User: The target is a restriction endonuclease from an unclassified Paenibacillus, possibly just one domain of it: MSFNNSFPPERMYPNAELSPEEYELFVLNYFRKTYPFAEIAHRKDIVGFDGVYNIDLTIRFEELGVHFLVLVECKHHKSPVKRDYVQVLKDRIRSSGAHKGILVSSSSFQCGATTYAKAHNIALIRVINDEFRYEIRSNRVP

The starting design is a 77-residue minibinder: SEESELILMKAVMSKEMIAEILVDQIAELRKKLEESADDDDDDDDDDDDEAAQAREQLRLLKKALKKIRKLIKEFQQ

Computed backbone of the complex, before any changes:
Amino acid sequence: MSFNNSFPPERMYPNAELSPEEYELFVLNYFRKTYPFAEIAHRKDIVGFDGVYNIDLTIRFEELGVHFLVLVECKHHKSPVKRDYVQVLKDRIRSSGAHKGILVSSSSFQCGATTYAKAHNIALIRVINDEFRYEIRSNRVP
Amino acid sequence: SEESELILMKAVMSKEMIAEILVDQIAELRKKLEESADDDDDDDDDDDDEAAQAREQLRLLKKALKKIRKLIKEFQQ
């Protein structure tokens, strides 16, 4: 109780020392806790019209008789995420027919990346001290 | 119970993700239909089939969005 600061979140420790793959597993755990009714896979090959793509995380679920596929890419870099990373995700969505893409990063997003993501309905999540925060989220139409 | 409330909250989060997807899909499809209508010099059989399929898909997406929003509202009371 008085020692909340003496119990650092496990997410903080894994983030600070994680390899890129370990970071992907940390993010996987977050999505599995957040969307317990979905099938969430790590490093799944997704067949597109123009190739096969290994996706860091996929989220599959069914609602109202519709099957949904969401692609999630994880970036664990010190440098800010460039527009190029979001463009690659957009192309994988186009190729695979996925319904949505999410890019998760431990570092910030460059202005060009956020502009591109907003224009193309790609969600951007920043992870700071184990907290997942949407910087770009899909629009809500009235 | 607290566990039941947590499960319901997480169910709402999943439905919110679906609503976001549906909104995005509807917006993209509307743009596609508007562009086809404006620049359509080839309203042959292929164009009619694709436009008809797109309009039906749009109808289904709107119906699904209406249903999912109703479910979210019911869960949030």

How does it sit on the target?

Reply: Its first helix makes most of the contacts. Binder M17, I18 and I21 cover a largely hydrophobic patch formed by target Y35, F61, F68, H99 and K100, while binder K10, A11 and M13 meet target T34, P36 and F37. Salt bridges join binder K15, E20 and D24 to target E63, R137 and K100, respectively. From the second helix, K67, I68 and L71 gather around target L64. All structures and outcomes here are computed, with each model judged at its interface, and none is measured.

User: What does E20M do to the binder?

Reply: Predicted affinity falls, so the starting design remains the current lead. Binder E20 lies against target R137 and S138 and forms a salt bridge with the arginine. The variant cannot be placed reliably, but methionine has no charge, so losing that pairing is a likely cause.

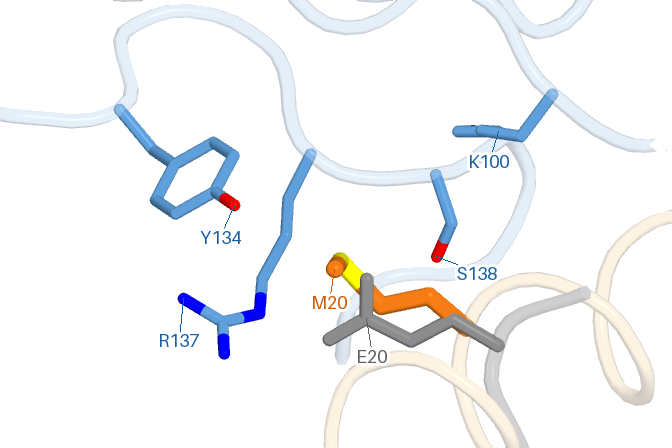
E20M near target K100, R137 and S138, with the old side chain gray, the new one orange and target residues blue. Throughout, dashed lines are the polar contacts of just the one model drawn; the text follows the consensus of the predictions, so the two can differ.

User: What about I21S+K67R?

Reply: Predicted affinity falls sharply, and the position of the binder becomes uncertain. Binder I21 rests on target F68, H99 and K100, and K67 on target L64. A small, polar serine would probably leave the hydrophobic patch poorly covered, although this pair cannot separate the two effects.

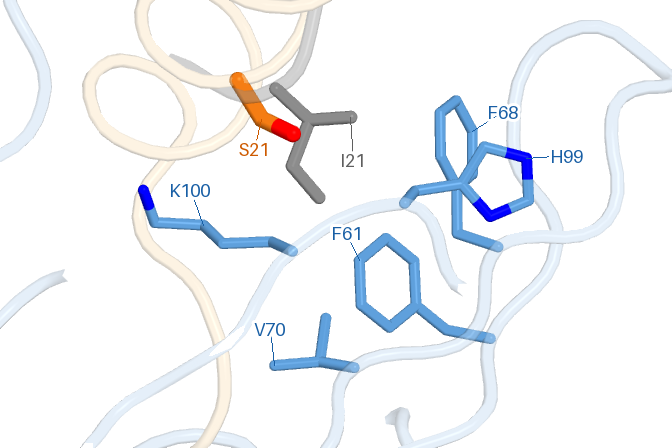
I21S beside target F61, F68, H99 and K100, with the variant laid onto the earlier design's pose.

User: And E20N+I68G?

Reply: The pair lowers predicted affinity and yields no dependable binding mode. Asparagine, like methionine, cannot form a salt bridge with target R137. Glycine removes the side chain touching target L64 and tends to destabilize helices. Either could contribute.

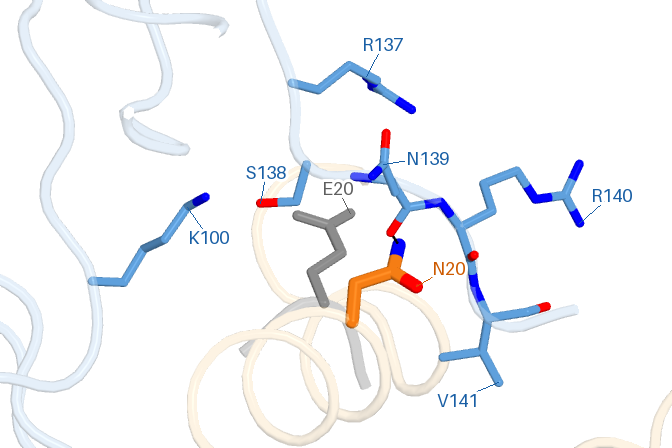
E20N with target K100 and the loop from R137 to V141.

User: How does M17V+K67M fare?

Reply: Predicted affinity falls, with no clear placement on the target. Binder M17 reaches target Y35, F61 and K100, and the shorter, branched valine may not span that space. The simultaneous change beside target L64 keeps this explanation tentative.

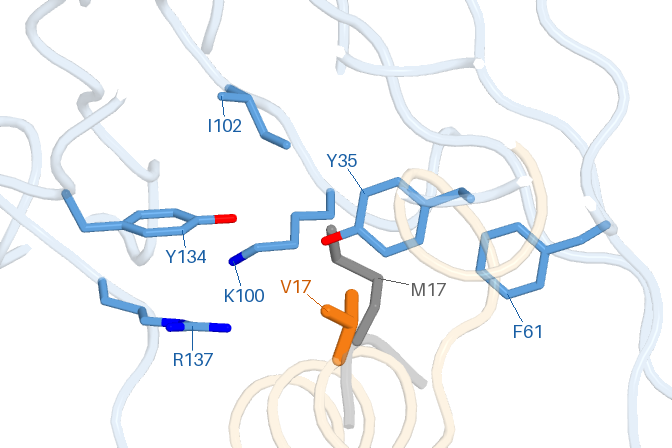
M17V near target Y35, F61 and K100, with the variant laid onto the earlier design's pose.

User: What happens with A11R+L60E?

Reply: Predicted affinity rises, and this variant becomes the current lead. Binder R11 touches target F37, as the alanine does, and its longer side chain could offer the ring more surface. Binder position 60 has no consistent target contact with either residue. The contacts do not show which substitution helps.

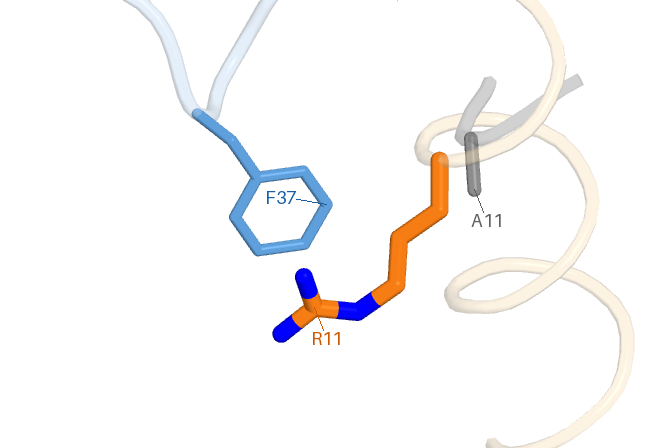
A11R next to target F37.

User: What does K10M+I21R do?

Reply: It brings a large fall in predicted affinity and leaves the pose unresolved. In the current lead, binder K10 leans on target P36 and F37. Arginine at binder position 21 would put a positive charge against target F68 and close to K100, a plausible mismatch, though K10M may share responsibility.

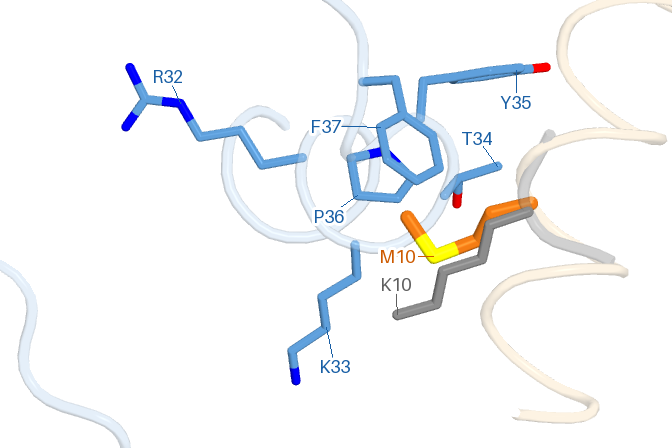
K10M by target P36 and F37, with the variant laid onto the earlier design's pose.

User: And I21L by itself?

Reply: Predicted affinity drops steeply, again without a trustworthy pose. Leucine matches isoleucine in size and is similarly hydrophobic, but branches farther from the backbone. This suggests that the site at target F68, H99 and K100 selects for shape, which also fits the serine and arginine variants.

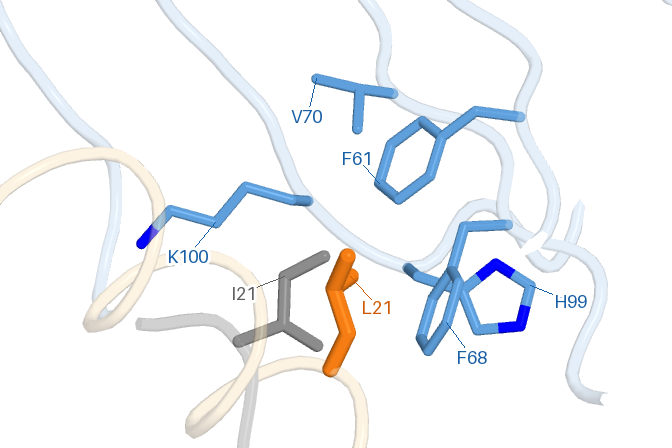
I21L among target F61, F68, V70, H99 and K100.

User: What comes of M17F?

Reply: Predicted affinity rises, and F17 is carried forward. The ring keeps methionine's contacts with target Y35 and F61 and trades K100 for V70 and I102. It appears to fill this hydrophobic pocket more fully, consistent with the fall when valine is there.

Elsewhere, binder L22 meets target F68 and binder E28 forms a salt bridge with target K90. Binder M13, K15 and E20 lose contacts with target Y35, E63 and K100, respectively.

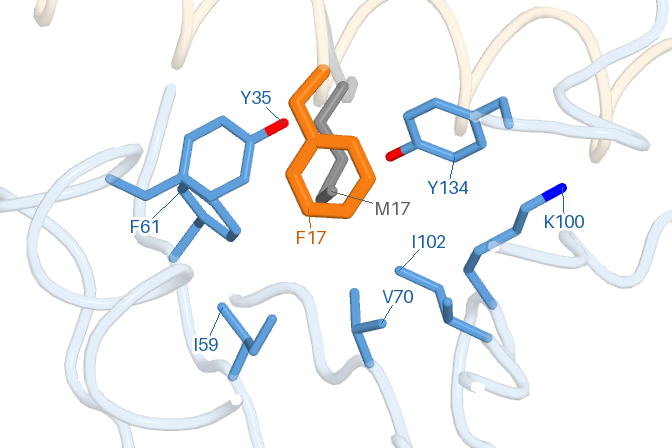
M17F with target Y35, F61, V70, K100 and I102.

User: What about V23S?

Reply: It raises predicted affinity and joins the current lead. Valine touches target N139, whereas serine sits against V141. Binder E20 gains a backbone hydrogen bond to target S138, and binder D24 gains hydrogen bonds with target N121 and S138. The smaller, polar side chain may let this loop settle more closely along the helix.

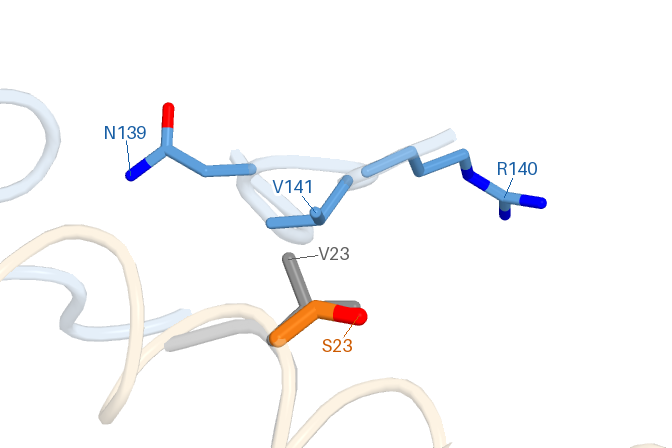
V23S alongside target N139, R140 and V141.

User: How does K10L+D24E turn out?

Reply: Predicted affinity falls a long way, and no reliable pose emerges. Binder K10 touches target P36 and hydrogen bonds to the backbone of target K33, a bond leucine's side chain cannot make. Binder D24 forms a salt bridge with target K100 and hydrogen bonds with N121, S138 and N139. Glutamate keeps the charge but reaches farther, so either substitution could disturb polar contacts.

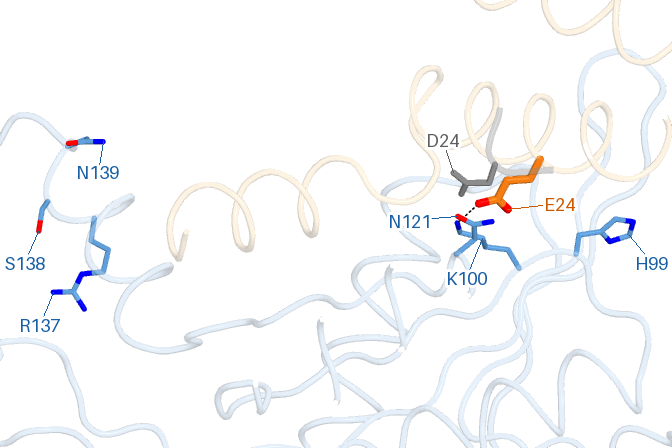
D24E near target K100, N121, S138 and N139.

User: And L61F+A64L?

Reply: Predicted affinity rises, making this the current lead. Binder A64 only grazes target L64, but leucine reaches target L64, V66 and F68. Binder position 61 stays without a regular target contact, so the added hydrophobic coverage is the likelier explanation, though it is not tested alone.

The first helix adjusts too. Binder S14 and K15 gain contacts with target F61 and E63, and binder Q25 hydrogen bonds to the backbone of target H99. Binder F17 loses target V70, and binder I26 loses target V141.

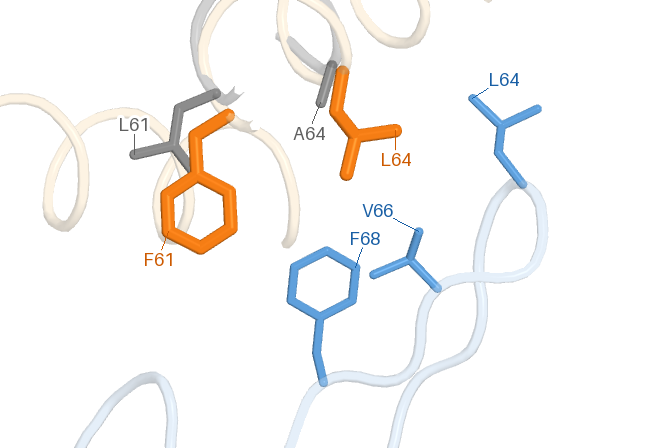
A64L and L61F, shown with target L64, V66 and F68.

User: What does M13T+L22S do?

Reply: There is a large fall in predicted affinity, and the binding mode is in doubt. Binder M13 only brushes target T34 and Y35, while binder L22 lies against target F68. Serine would give up that hydrophobic contact, and both new residues favor helices less than those they replace. Their separate effects are unknown.

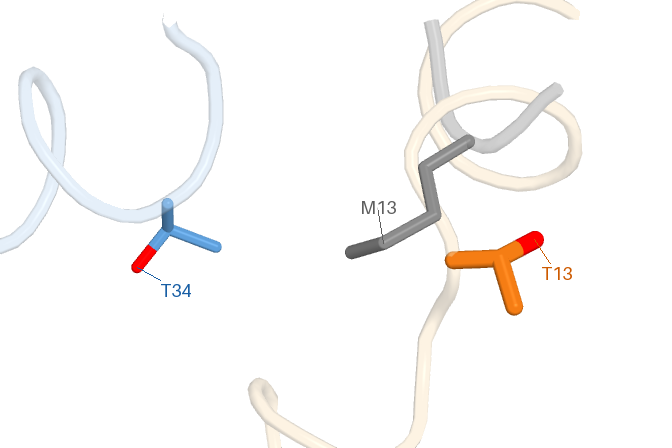
M13T near target T34.

User: What about D24E+I68M?

Reply: Predicted affinity falls sharply. Binder E24 keeps the salt bridge to target K100 and the contact with N121, but loses aspartate's contact with S138 and its hydrogen bond to the N139 backbone. Binder M68 adds target L64 to its existing contact with E63, while binder R69 loses its hydrogen bond to the backbone of target V141. A looser hold on that loop may explain the fall, but neither substitution is isolated.

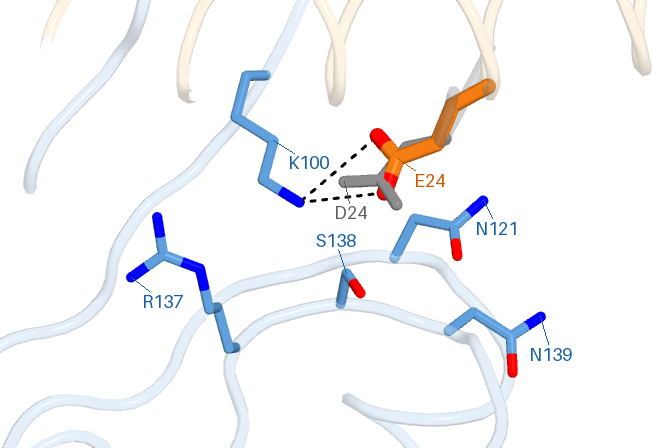
D24E with target K100, N121, S138 and N139.

User: And I18A+D24E?

Reply: Predicted affinity rises, and both substitutions enter the current lead. Alanine still touches target F61, E63 and F68. Binder E24 keeps the K100 salt bridge and hydrogen bonds to target S138, giving up N121 and N139. Binder M13 gains target P36 and F37, and binder S14 moves from target F61 to F37. Binder K10 loses its bond to target K33, and binder R11 loses target F37.

Since D24E also appears in two variants that fall sharply, its effect may depend on its partner. Perhaps the smaller A18 lets the helix reseat in a way that accommodates glutamate.

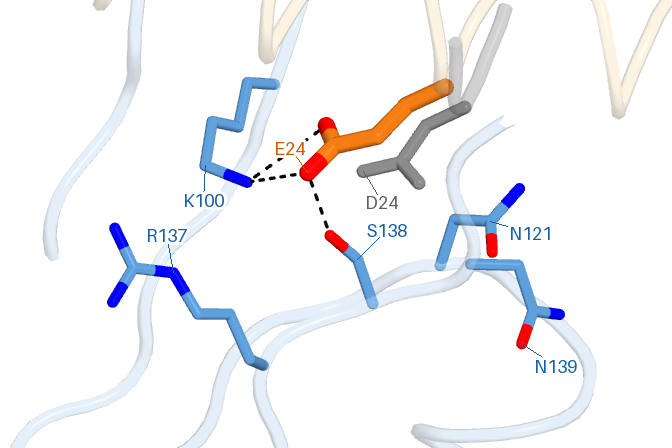
D24E beside target K100, N121, R137, S138 and N139.

User: What happens with Q25M?

Reply: Predicted affinity is essentially unchanged, so Q25 stays. Glutamine hydrogen bonds to the backbone of target H99, whereas methionine simply rests against that residue. The two interactions appear to be worth about the same.

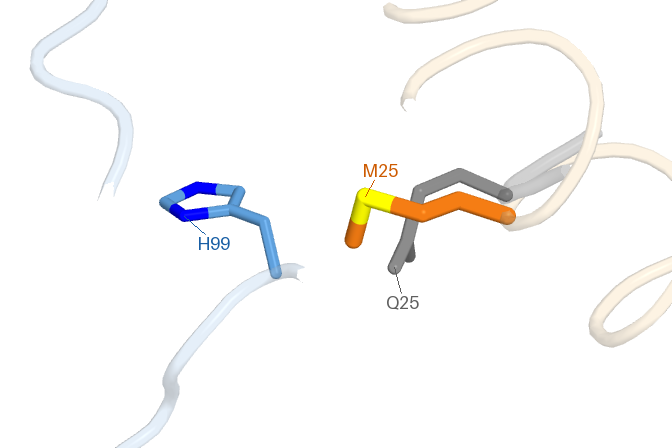
Q25M next to target H99.

User: And K67L?

Reply: Predicted affinity holds level, and the current lead keeps K67. Both side chains touch target L64, so lysine's hydrocarbon stretch may already supply what is needed. This tolerance hints that the earlier falls involving K67R and K67M owe more to their partner substitutions.

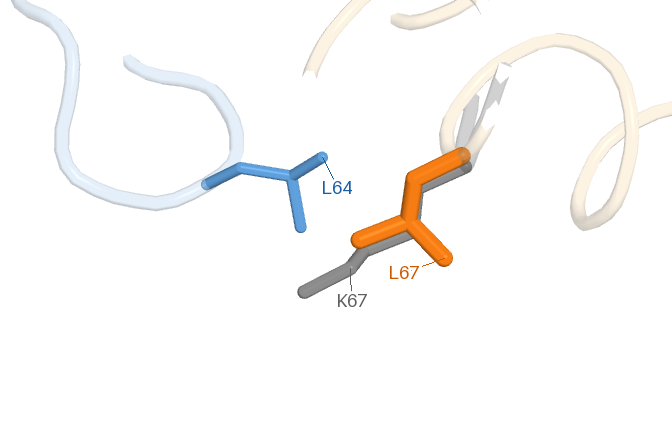
K67L against target L64.

User: What does Q25M+K31A do?

Reply: It leaves predicted affinity about where it is, and neither substitution is kept. Methionine again replaces the hydrogen bond to target H99 with nonpolar contact. Binder position 31 stays peripheral, skimming target A119 as lysine and R140 as alanine. Binder E20 loses a salt bridge to target K100, with no evident net cost.

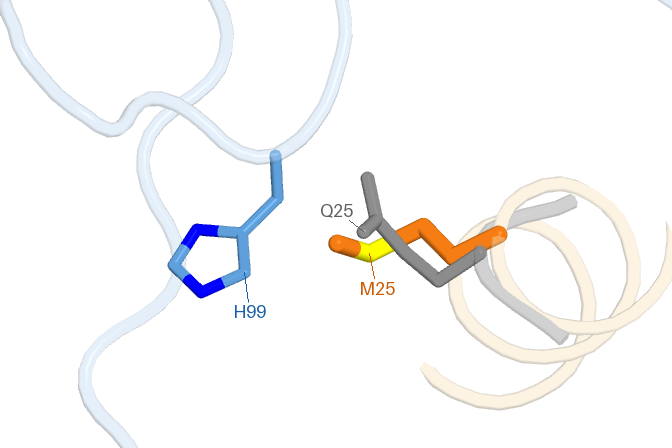
Q25M with target H99.

User: How about S14Y+K63A?

Reply: Predicted affinity falls, so the current lead stands. Binder S14 touches target F37 and hydrogen bonds to target E63. Tyrosine abandons E63, contacts target Y35, F37, A38 and F61, and hydrogen bonds to the backbone of Y35, F37 and A38. Binder I7 and R11 gain target F37, and binder E24 adds contact with target K100.

However, binder M13 loses target P36 and F37, and binder F17 also loses F37, so the bulky ring may displace useful contacts. Binder position 63 has no stable target contact either way, but an indirect effect remains possible.

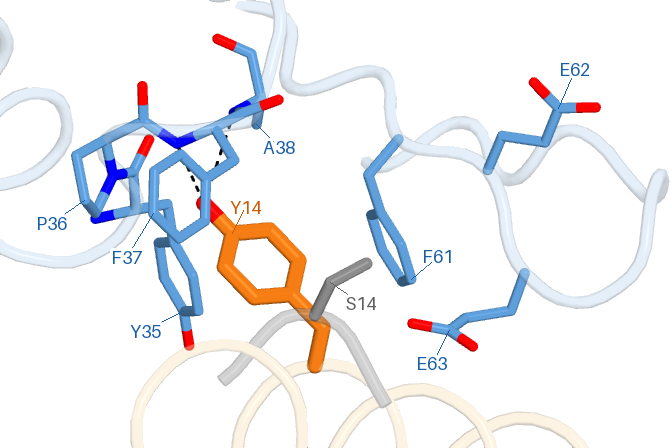
S14Y among target Y35, F37, A38, F61 and E63.

User: Which design is best overall?

Reply: It is the one carrying A11R+M17F+I18A+V23S+D24E+L60E+L61F+A64L. Its predicted affinity is far above that of the start, and its interface is modelled with confidence.

Its sequence is: SEESELILMKRVMSKEFAAEILSEQIAELRKKLEESADDDDDDDDDDDDEAAQAREQLREFKKLLKKIRKLIKEFQQ

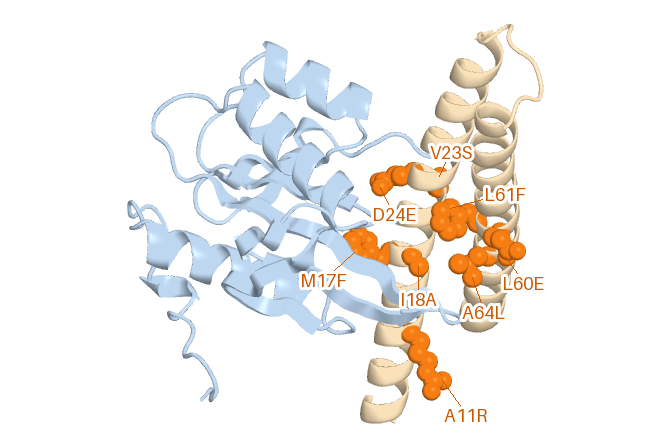
The whole final complex, with the target pale blue, the binder pale orange and side chains that differ from the start as orange spheres.

User: What does this target want from a binder?

Reply: The predictions favor a helix fitted closely to the hydrophobic patch around target Y35, F61 and F68. That means an aromatic ring at binder position 17 and isoleucine specifically at 21, with L22 covering target F68. Alanine suffices at 18, at least alongside E24. On the second helix, they favor leucine at binder position 64, which joins K67, I68 and L71 around target L64.

Around this core, they favor acidic residues at binder positions 20 and 24, facing target K100, R137 and R140, and a small, polar serine at 23 beside target V141. Binder S14 and K15 pair with target E63, and binder E28 with target K90. Binder positions 25, 31 and 67 tolerate the changes tried on the best design.

The clearest things to avoid are replacing binder I21, even with leucine, and removing the charge at 20. Paired substitutions also caution against valine at 17, tyrosine at 14, serine at 22 and losing lysine at 10. Glutamate at 24 is favored only together with alanine at 18, so it should not be assumed to help alone.